The starting design is a 94-residue minibinder that sits against a BrnT family toxin from Pseudomonadota, pairing its first strand with a target strand and laying its first helix against a target helix.

Target sequence: MIFGWDPEKARSNLVKHGIAFDVAIKVFDDPKALSVPDRIVDGEERWRTVGRIGFTTVLFVGHTWFDADGEIYVRVITARKATRHEQLGYETGDERYLR

Starting binder: MSKLLKLAVEMTKIVKEAVKHGVIADFEGLVVIKNGKMKFIVTLYLSEDPSDKIVVKMDEKLLKEKVKEAKKEKDKKKLAIKAFALLLEAKKQQ

Folding the sequences together gives this model.
């Protein structure tokens, strides 16, 4: 899996939400992470993922998903702490809370 | 924020001068992580034809060198030309 992002978007996300993208991608190491499709934009799948980093912090990550040549490419668009509603979805495994 | 990300933000500002002053048509910048290694990838679009492009991949050391050299130029019009030249040099050094 290859991660990437726009550096100015990463900077603005850190200012706005306090979350660095190189920290946020750790949600993809969480075997309990919950992901739902958001929409397709110009042939690119956009997804919402909620996962845990460390012991207690649950994040929401807006990202793309592209599978090519046996490799998965994930571009991070936004990252923030999960809302209570999204955190409940994570705890229950119910993806409808991400919609 | 990592040192590479900070340098990538700075290089993005520098390359924007090349677009603003018409040295290149457009660009894209992407910080990429593969196997725990972070790089900055700049795609320079030379014309309206999207295939008319140059891809430059920089690790932290190379990116730092080019940002440092670019910052020596204070005239924005001269910086625009220098930024393109520095990225062509980086392409040969990658």
């Amino acid at each position: 899996m290859i991660f990437g992002w726009d550096p100015e978007k990463a900077r603005s996300n850190l200012v706005k939400h306090g979350i660095a993208f190189d920290v946020a991608i750790k949600v993809f190491d969480d075997p309990k992470a919950l992901s739902v499709p958001d929409r397709i934009v110009d042939g690119e799948e956009r997804w919402r993922t909620v996962g845990r980093i460390g012991f207690t912090t649950v994040l929401f990550v807006g990202h793309t998903w592209f599978d090519a040549d046996g490799e998965i490419y994930v571009r991070v668009i936004t990252a923030r702490k999960a809302t209570r509603h999204e955190q409940l979805g994570y705890e229950t495994g119910d993806e409808r809370y991400l919609r | 924020m990592s040192k590479l990300l900070k340098l990538a933000v700075e290089m993005t500002k520098i390359v924007k001068e090349a677009v603003k002053h018409g040295v290149i048509a457009d660009f894209e910048g992407l910080v990429v992580i593969k196997n725990g290694k972070m790089k900055f990838i700049v795609t320079l679009y030379l014309s309206e034809d999207p295939s008319d492009k140059i891809v430059v991949k920089m690790d932290e050391k190379l990116l730092k060198e080019k940002v440092k050299e670019a910052k020596k130029e204070k005239d924005k019009k001269k910086l625009a030309i220098k930024a393109f030249a520095l990225l062509l040099e980086a392409k040969k050094q990658q």

Binder Val31 and Ile33 make backbone hydrogen bonds to target Trp5 and Phe3, respectively. Binder Leu5, Ala8, Val9, Val31 and Phe40 surround target Pro7, while binder Thr12 and Lys16 meet target Glu8. All structures and effects on binding described here come from computation, not experiment. Each trial mutates the binder and is compared with the current lead, the best design up to that point.

The first trial is Val32Ala, in the first strand, and predicted affinity falls. The valine only grazes target Ile2, Phe3 and Gly4, and alanine no longer reaches Ile2. Such light contacts explain little, but alanine is also a poorer strand former, which may matter in the middle of the pairing.

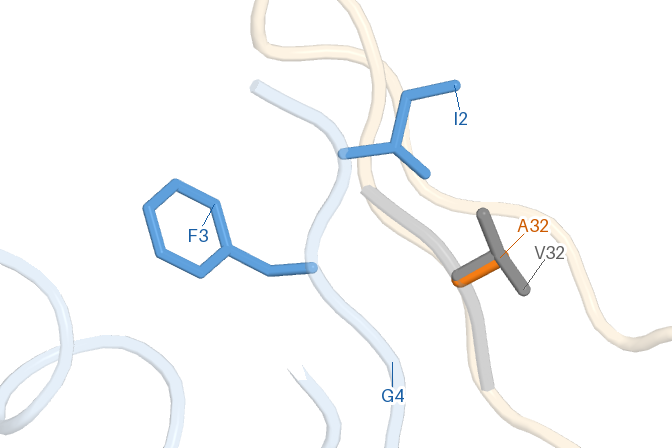
Val32Ala beside target Ile2, Phe3 and Gly4, with the old side chain gray, the new one orange and target residues blue. Here and below, any dashes link polar atoms that lie close in one sampled model; the text follows the consensus of the predictions, so the two can differ.

Met1Trp, at the binder's N-terminus, is disfavored by the calculation. Methionine rests against target Arg11, and tryptophan keeps that contact while adding target Leu14. The contacts alone don't explain the loss, though a rigid ring may be harder to accommodate than a flexible chain.

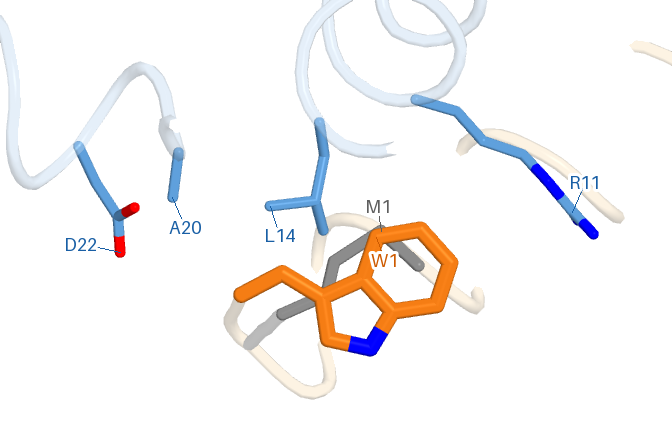
Met1Trp with target Arg11, Leu14, Ala20 and Asp22.

With Lys16Leu, in the first helix, predicted affinity falls sharply. The lysine forms a salt bridge with target Glu8, which an uncharged leucine cannot do. The mutant can't be placed reliably on the target, so the missing charge pair is a likely cause, inferred from the starting structure.

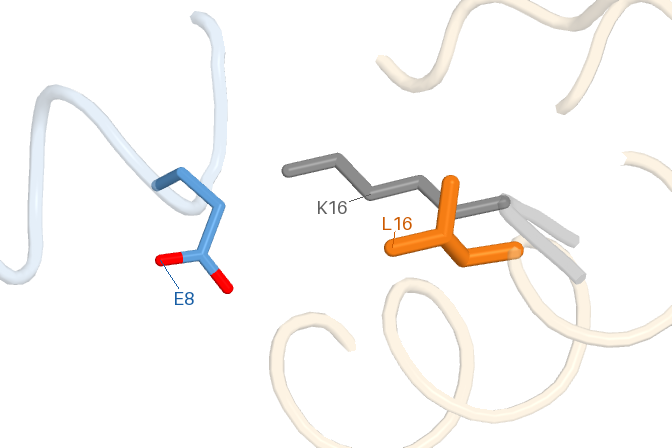
Lys16Leu and target Glu8.

Gly29His, in the first strand, has a strongly negative predicted effect. The glycine lightly brushes target Trp5, Asp6 and Pro7, and the histidine version yields no trustworthy arrangement of the complex. Glycine has no side chain, so there may simply be no room here for a ring.

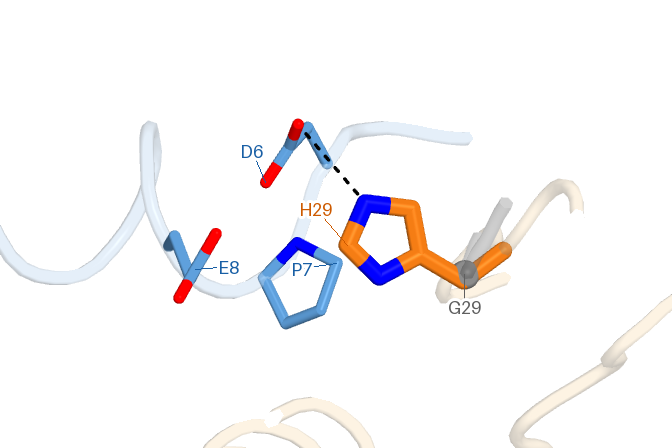
Gly29His alongside target Asp6, Pro7 and Glu8.

Next comes Thr12Tyr on the first helix, and the modelled interface deteriorates badly. Threonine fits against target Glu8, one turn from binder Lys16. A much longer aromatic side chain could crowd this spot, although the mutant's position is too uncertain to show that.

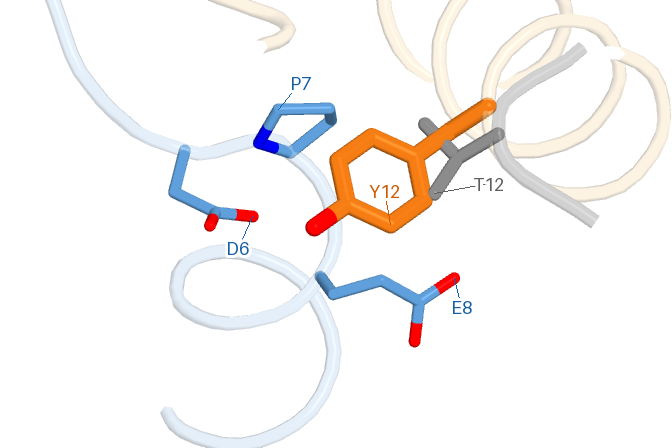
Thr12Tyr with target Asp6, Pro7 and Glu8.

Leu30Met, in the first strand, leaves predicted affinity essentially unchanged. Both side chains lie against target Gly4 and Trp5, and methionine also reaches target Arg75. These similarly sized hydrophobic residues seem to do the same job, and the starting design remains the current lead.

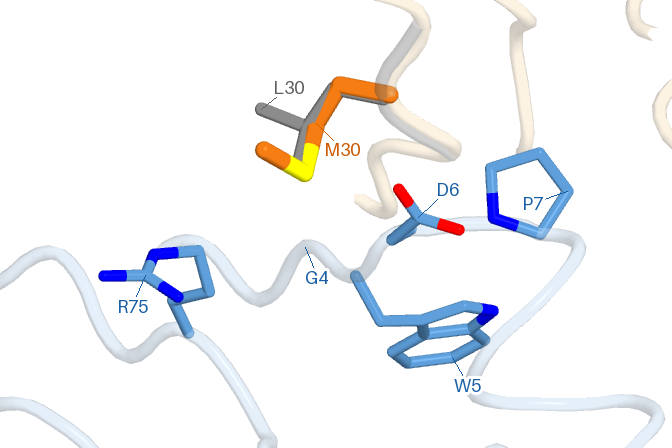
Leu30Met near target Gly4, Trp5, Asp6, Pro7 and Arg75.

With Ile33Lys, farther along that strand, predicted affinity rises sharply. The backbone hydrogen bond to target Phe3 stays, while the side chain trades its contact with target Trp5 for one with target Ile25. Lysine has a long hydrocarbon stem that can pack against a nonpolar residue, so reaching this new patch may be the benefit. The gain comes even though binder Lys13 now sits near target Arg11, another positive charge. Ile33Lys is carried forward in the current lead.

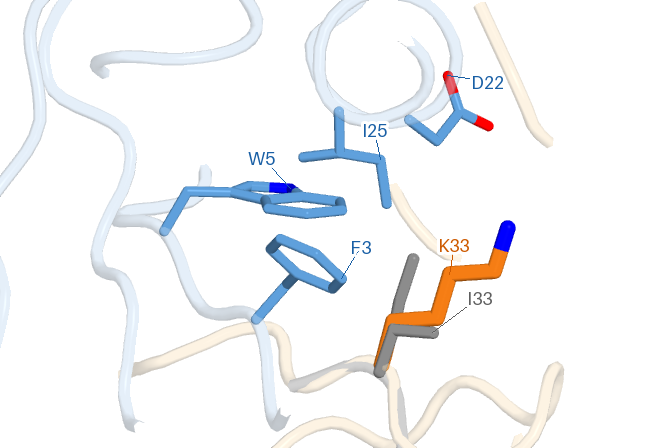
Ile33Lys with target Phe3, Trp5, Asp22 and Ile25.

Back on the helix, Lys16Thr is strongly disfavored by the calculation. Threonine makes no consistent contact with the target, so the salt bridge to target Glu8 is gone, and binder Thr12 loses its hold on that glutamate too. Binder Lys13 is no longer close to target Arg11, but this doesn't compensate. Since both a hydrophobic and a small polar replacement fare badly, position 16 probably depends on lysine's charge and reach.

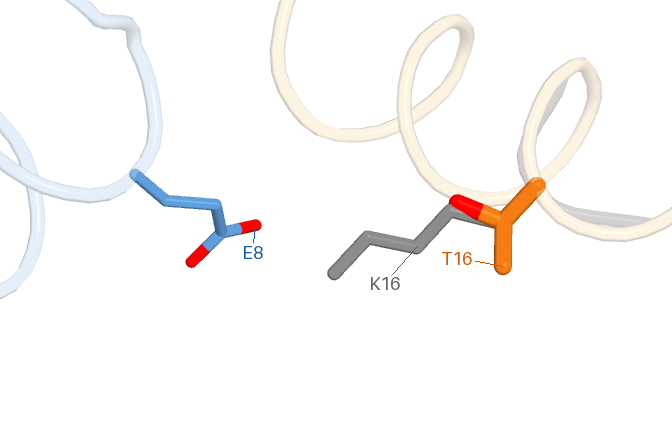
Lys16Thr and target Glu8.

Val31Phe, in the first strand, makes the modelled interface deteriorate severely. Valine hydrogen bonds through its backbone to target Trp5 and nestles against both Trp5 and Pro7. No dependable placement emerges for the mutant. A plausible reading is that the larger ring keeps the strands from coming close enough to pair.

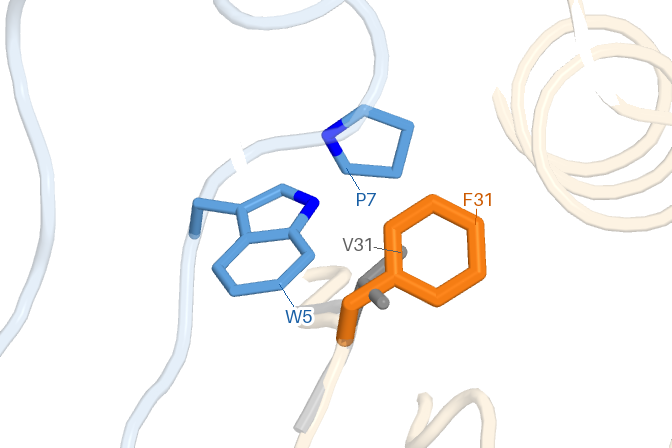
Val31Phe beside target Trp5 and Pro7.

For Lys34Ala, on the same strand, the predicted effect is neutral. Alanine touches target Ile2 as lysine does, which suggests that the charged tip contributes little here, unlike at binder position 16. The current lead keeps Lys34.

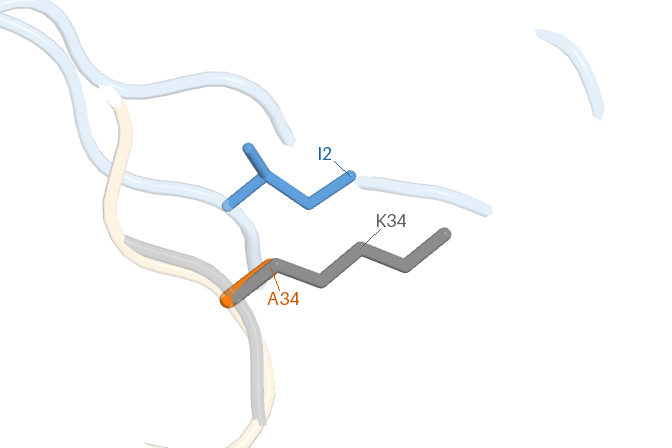
Lys34Ala and target Ile2.

Val9Phe, in the first helix, brings a large fall in predicted affinity. Valine contacts target Pro7 and Arg11, whereas phenylalanine contacts Glu8 and Arg11. Binder Leu5 is affected as well, leaving target Pro7 and Ala10 for Trp5. The ring appears to shift how the helix sits, taking two binder side chains off the proline.

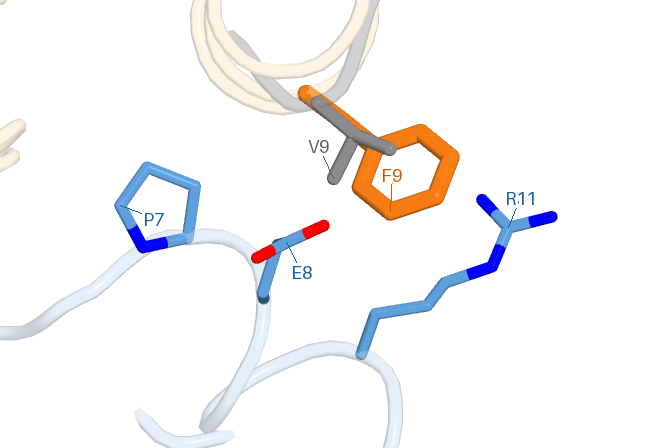
Val9Phe with target Pro7, Glu8 and Arg11.

At the N-terminus, Met1Ile has a negative predicted effect. In the current lead, methionine lies against both target Arg11 and Leu14, while isoleucine only skims Leu14. Together with the tryptophan trial, this suggests that a long, flexible, unbranched side chain follows this surface best.

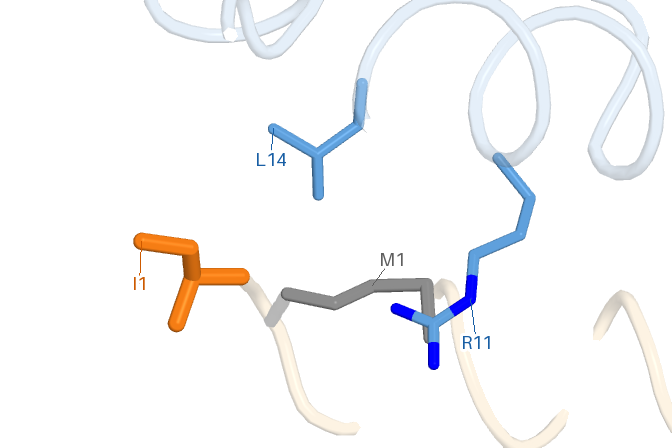
Met1Ile near target Arg11 and Leu14.

Lys33Val revisits the first strand, and predicted affinity stays about level. Valine keeps the backbone bond to target Phe3 and touches both target Trp5 and Ile25, while binder Met38 picks up target Asp22. A positive charge therefore seems unnecessary for the earlier gain. What lysine and valine share, and the original isoleucine lacks, is contact with target Ile25, though the contacts don't reveal why isoleucine misses it. Lys33 stays in the current lead.

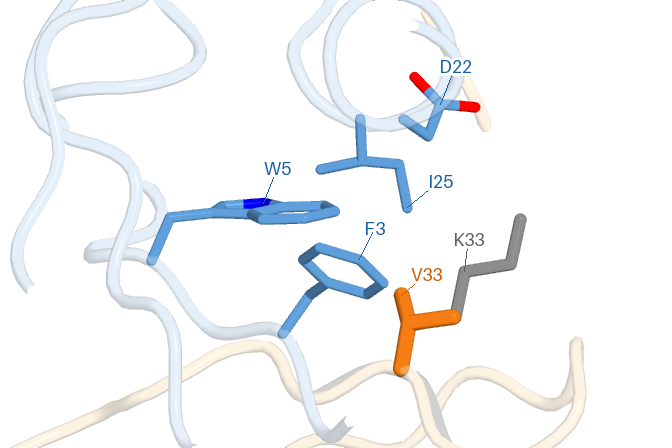
Lys33Val with target Phe3, Trp5, Asp22 and Ile25.

With Leu5Gln, early in the first helix, the modelled interface improves. Leucine offers only nonpolar contact with target Pro7 and Ala10. Glutamine gives up Ala10 but stays against Pro7, and it hydrogen bonds to target Trp5 and the backbone of Pro7. Its amide can both donate and accept hydrogen bonds, which probably suits these polar groups. Elsewhere, binder Met38 meets target Trp5 and binder Lys13 is no longer near target Arg11, either of which may help. Leu5Gln joins Ile33Lys in the current lead.

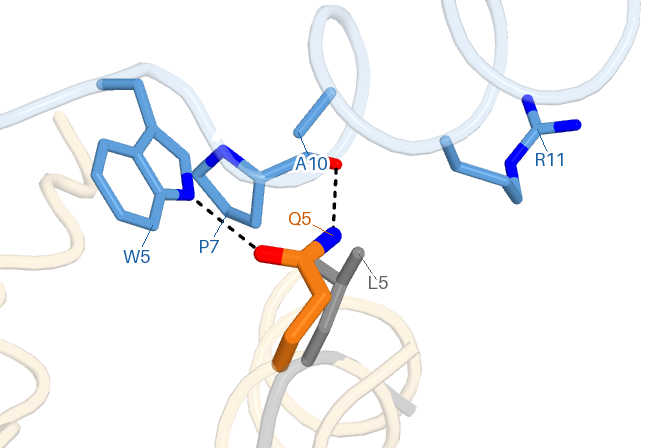
Leu5Gln alongside target Trp5, Pro7, Ala10 and Arg11.

Thr12Phe, two turns along the helix, is heavily disfavored by the calculation. Phenylalanine keeps threonine's contact with target Glu8 and adds target Pro7, but the salt bridge from binder Lys16 to Glu8 disappears. This fits the crowding suspected with tyrosine: an aromatic ring here seems to disrupt more than it adds.

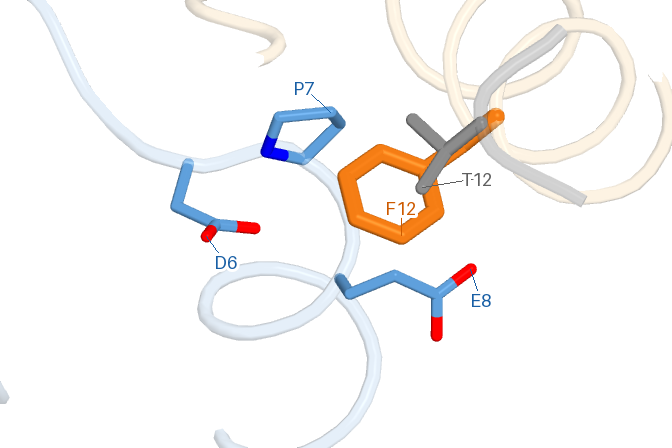
Thr12Phe with target Asp6, Pro7 and Glu8.

When Val9Trp is tried on the same helix, predicted affinity falls. Like phenylalanine, tryptophan keeps target Arg11 but exchanges Pro7 for Glu8. Binder Gln5 loses both its packing and its hydrogen bond with target Pro7, instead leaning on target Trp5 and bonding to target Asp22, which binder Met38 now touches too. These new contacts apparently fail to make up for uncovering the proline.

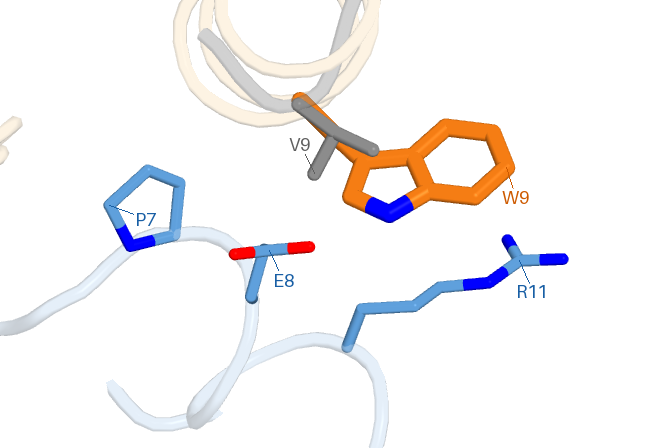
Val9Trp near target Pro7, Glu8 and Arg11.

Val9Glu, at the same position, makes no appreciable difference to predicted affinity. Glutamate lies against target Arg11, without a modelled salt bridge, and gives up target Pro7. Losing this position's own contact with the proline is thus tolerable, perhaps offset by the attraction of opposite charges. The aromatic replacements may cost more because they also pull binder residue 5 off Pro7, which glutamate does not. Val9 is retained.

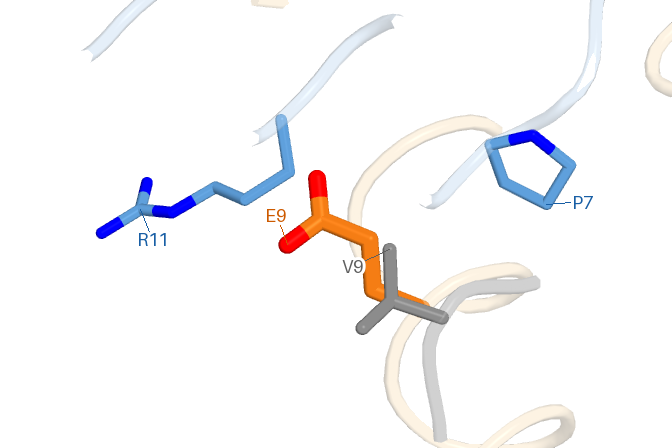
Val9Glu beside target Pro7 and Arg11.

Ala8Leu, also in the first helix, has a large negative predicted effect. Alanine's methyl group sits directly against target Pro7, among the other binder side chains that enclose it. Leucine probably overfills that space, but the calculation gives no reliable geometry for the mutant to confirm it.

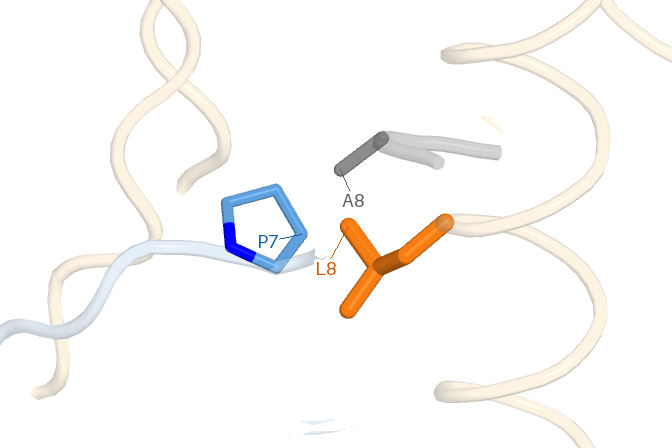
Ala8Leu and target Pro7.

The best design overall carries Leu5Gln and Ile33Lys. Its predicted affinity is far above that of the start, and its interface is modelled with confidence. In this model, binder Lys33 also forms a salt bridge with target Asp22.

Final binder: MSKLQKLAVEMTKIVKEAVKHGVIADFEGLVVKKNGKMKFIVTLYLSEDPSDKIVVKMDEKLLKEKVKEAKKEKDKKKLAIKAFALLLEAKKQQ

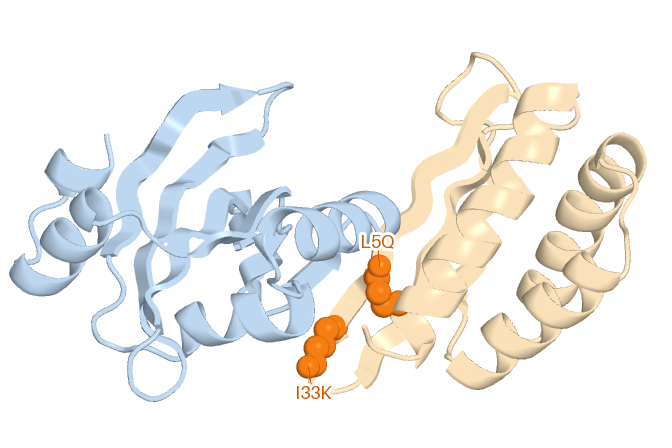
The whole final complex, with the target pale blue, the binder pale orange and the Leu5Gln and Ile33Lys side chains as orange spheres.

For this target, the predictions favor a binder that pairs with the target strand and closely surrounds target Pro7. The pairing runs through the backbones of binder positions 31 and 33, with a compact valine at 31 and a strand-forming valine at 32. Position 33 does best with a side chain that contacts target Ile25, as lysine and valine both do. Binder Gln5, Ala8, Val9, Val31 and Phe40 cover the proline, with glutamine adding hydrogen bonds that leucine cannot. Farther out, the calculation favors binder Lys16 for its salt bridge to target Glu8, a small Thr12 beside it, and a flexible Met1 against target Arg11 and Leu14.

The binder tolerates methionine at 30, alanine at 34 and glutamate at 9, without predicted gain. What the predictions disfavor is removing the charge at 16, trimming 32 to alanine, replacing Met1 with tryptophan or isoleucine, and putting bulky residues at 8, 9, 12, 29 or 31, where the binder already appears to fit closely around target Pro7 and Glu8.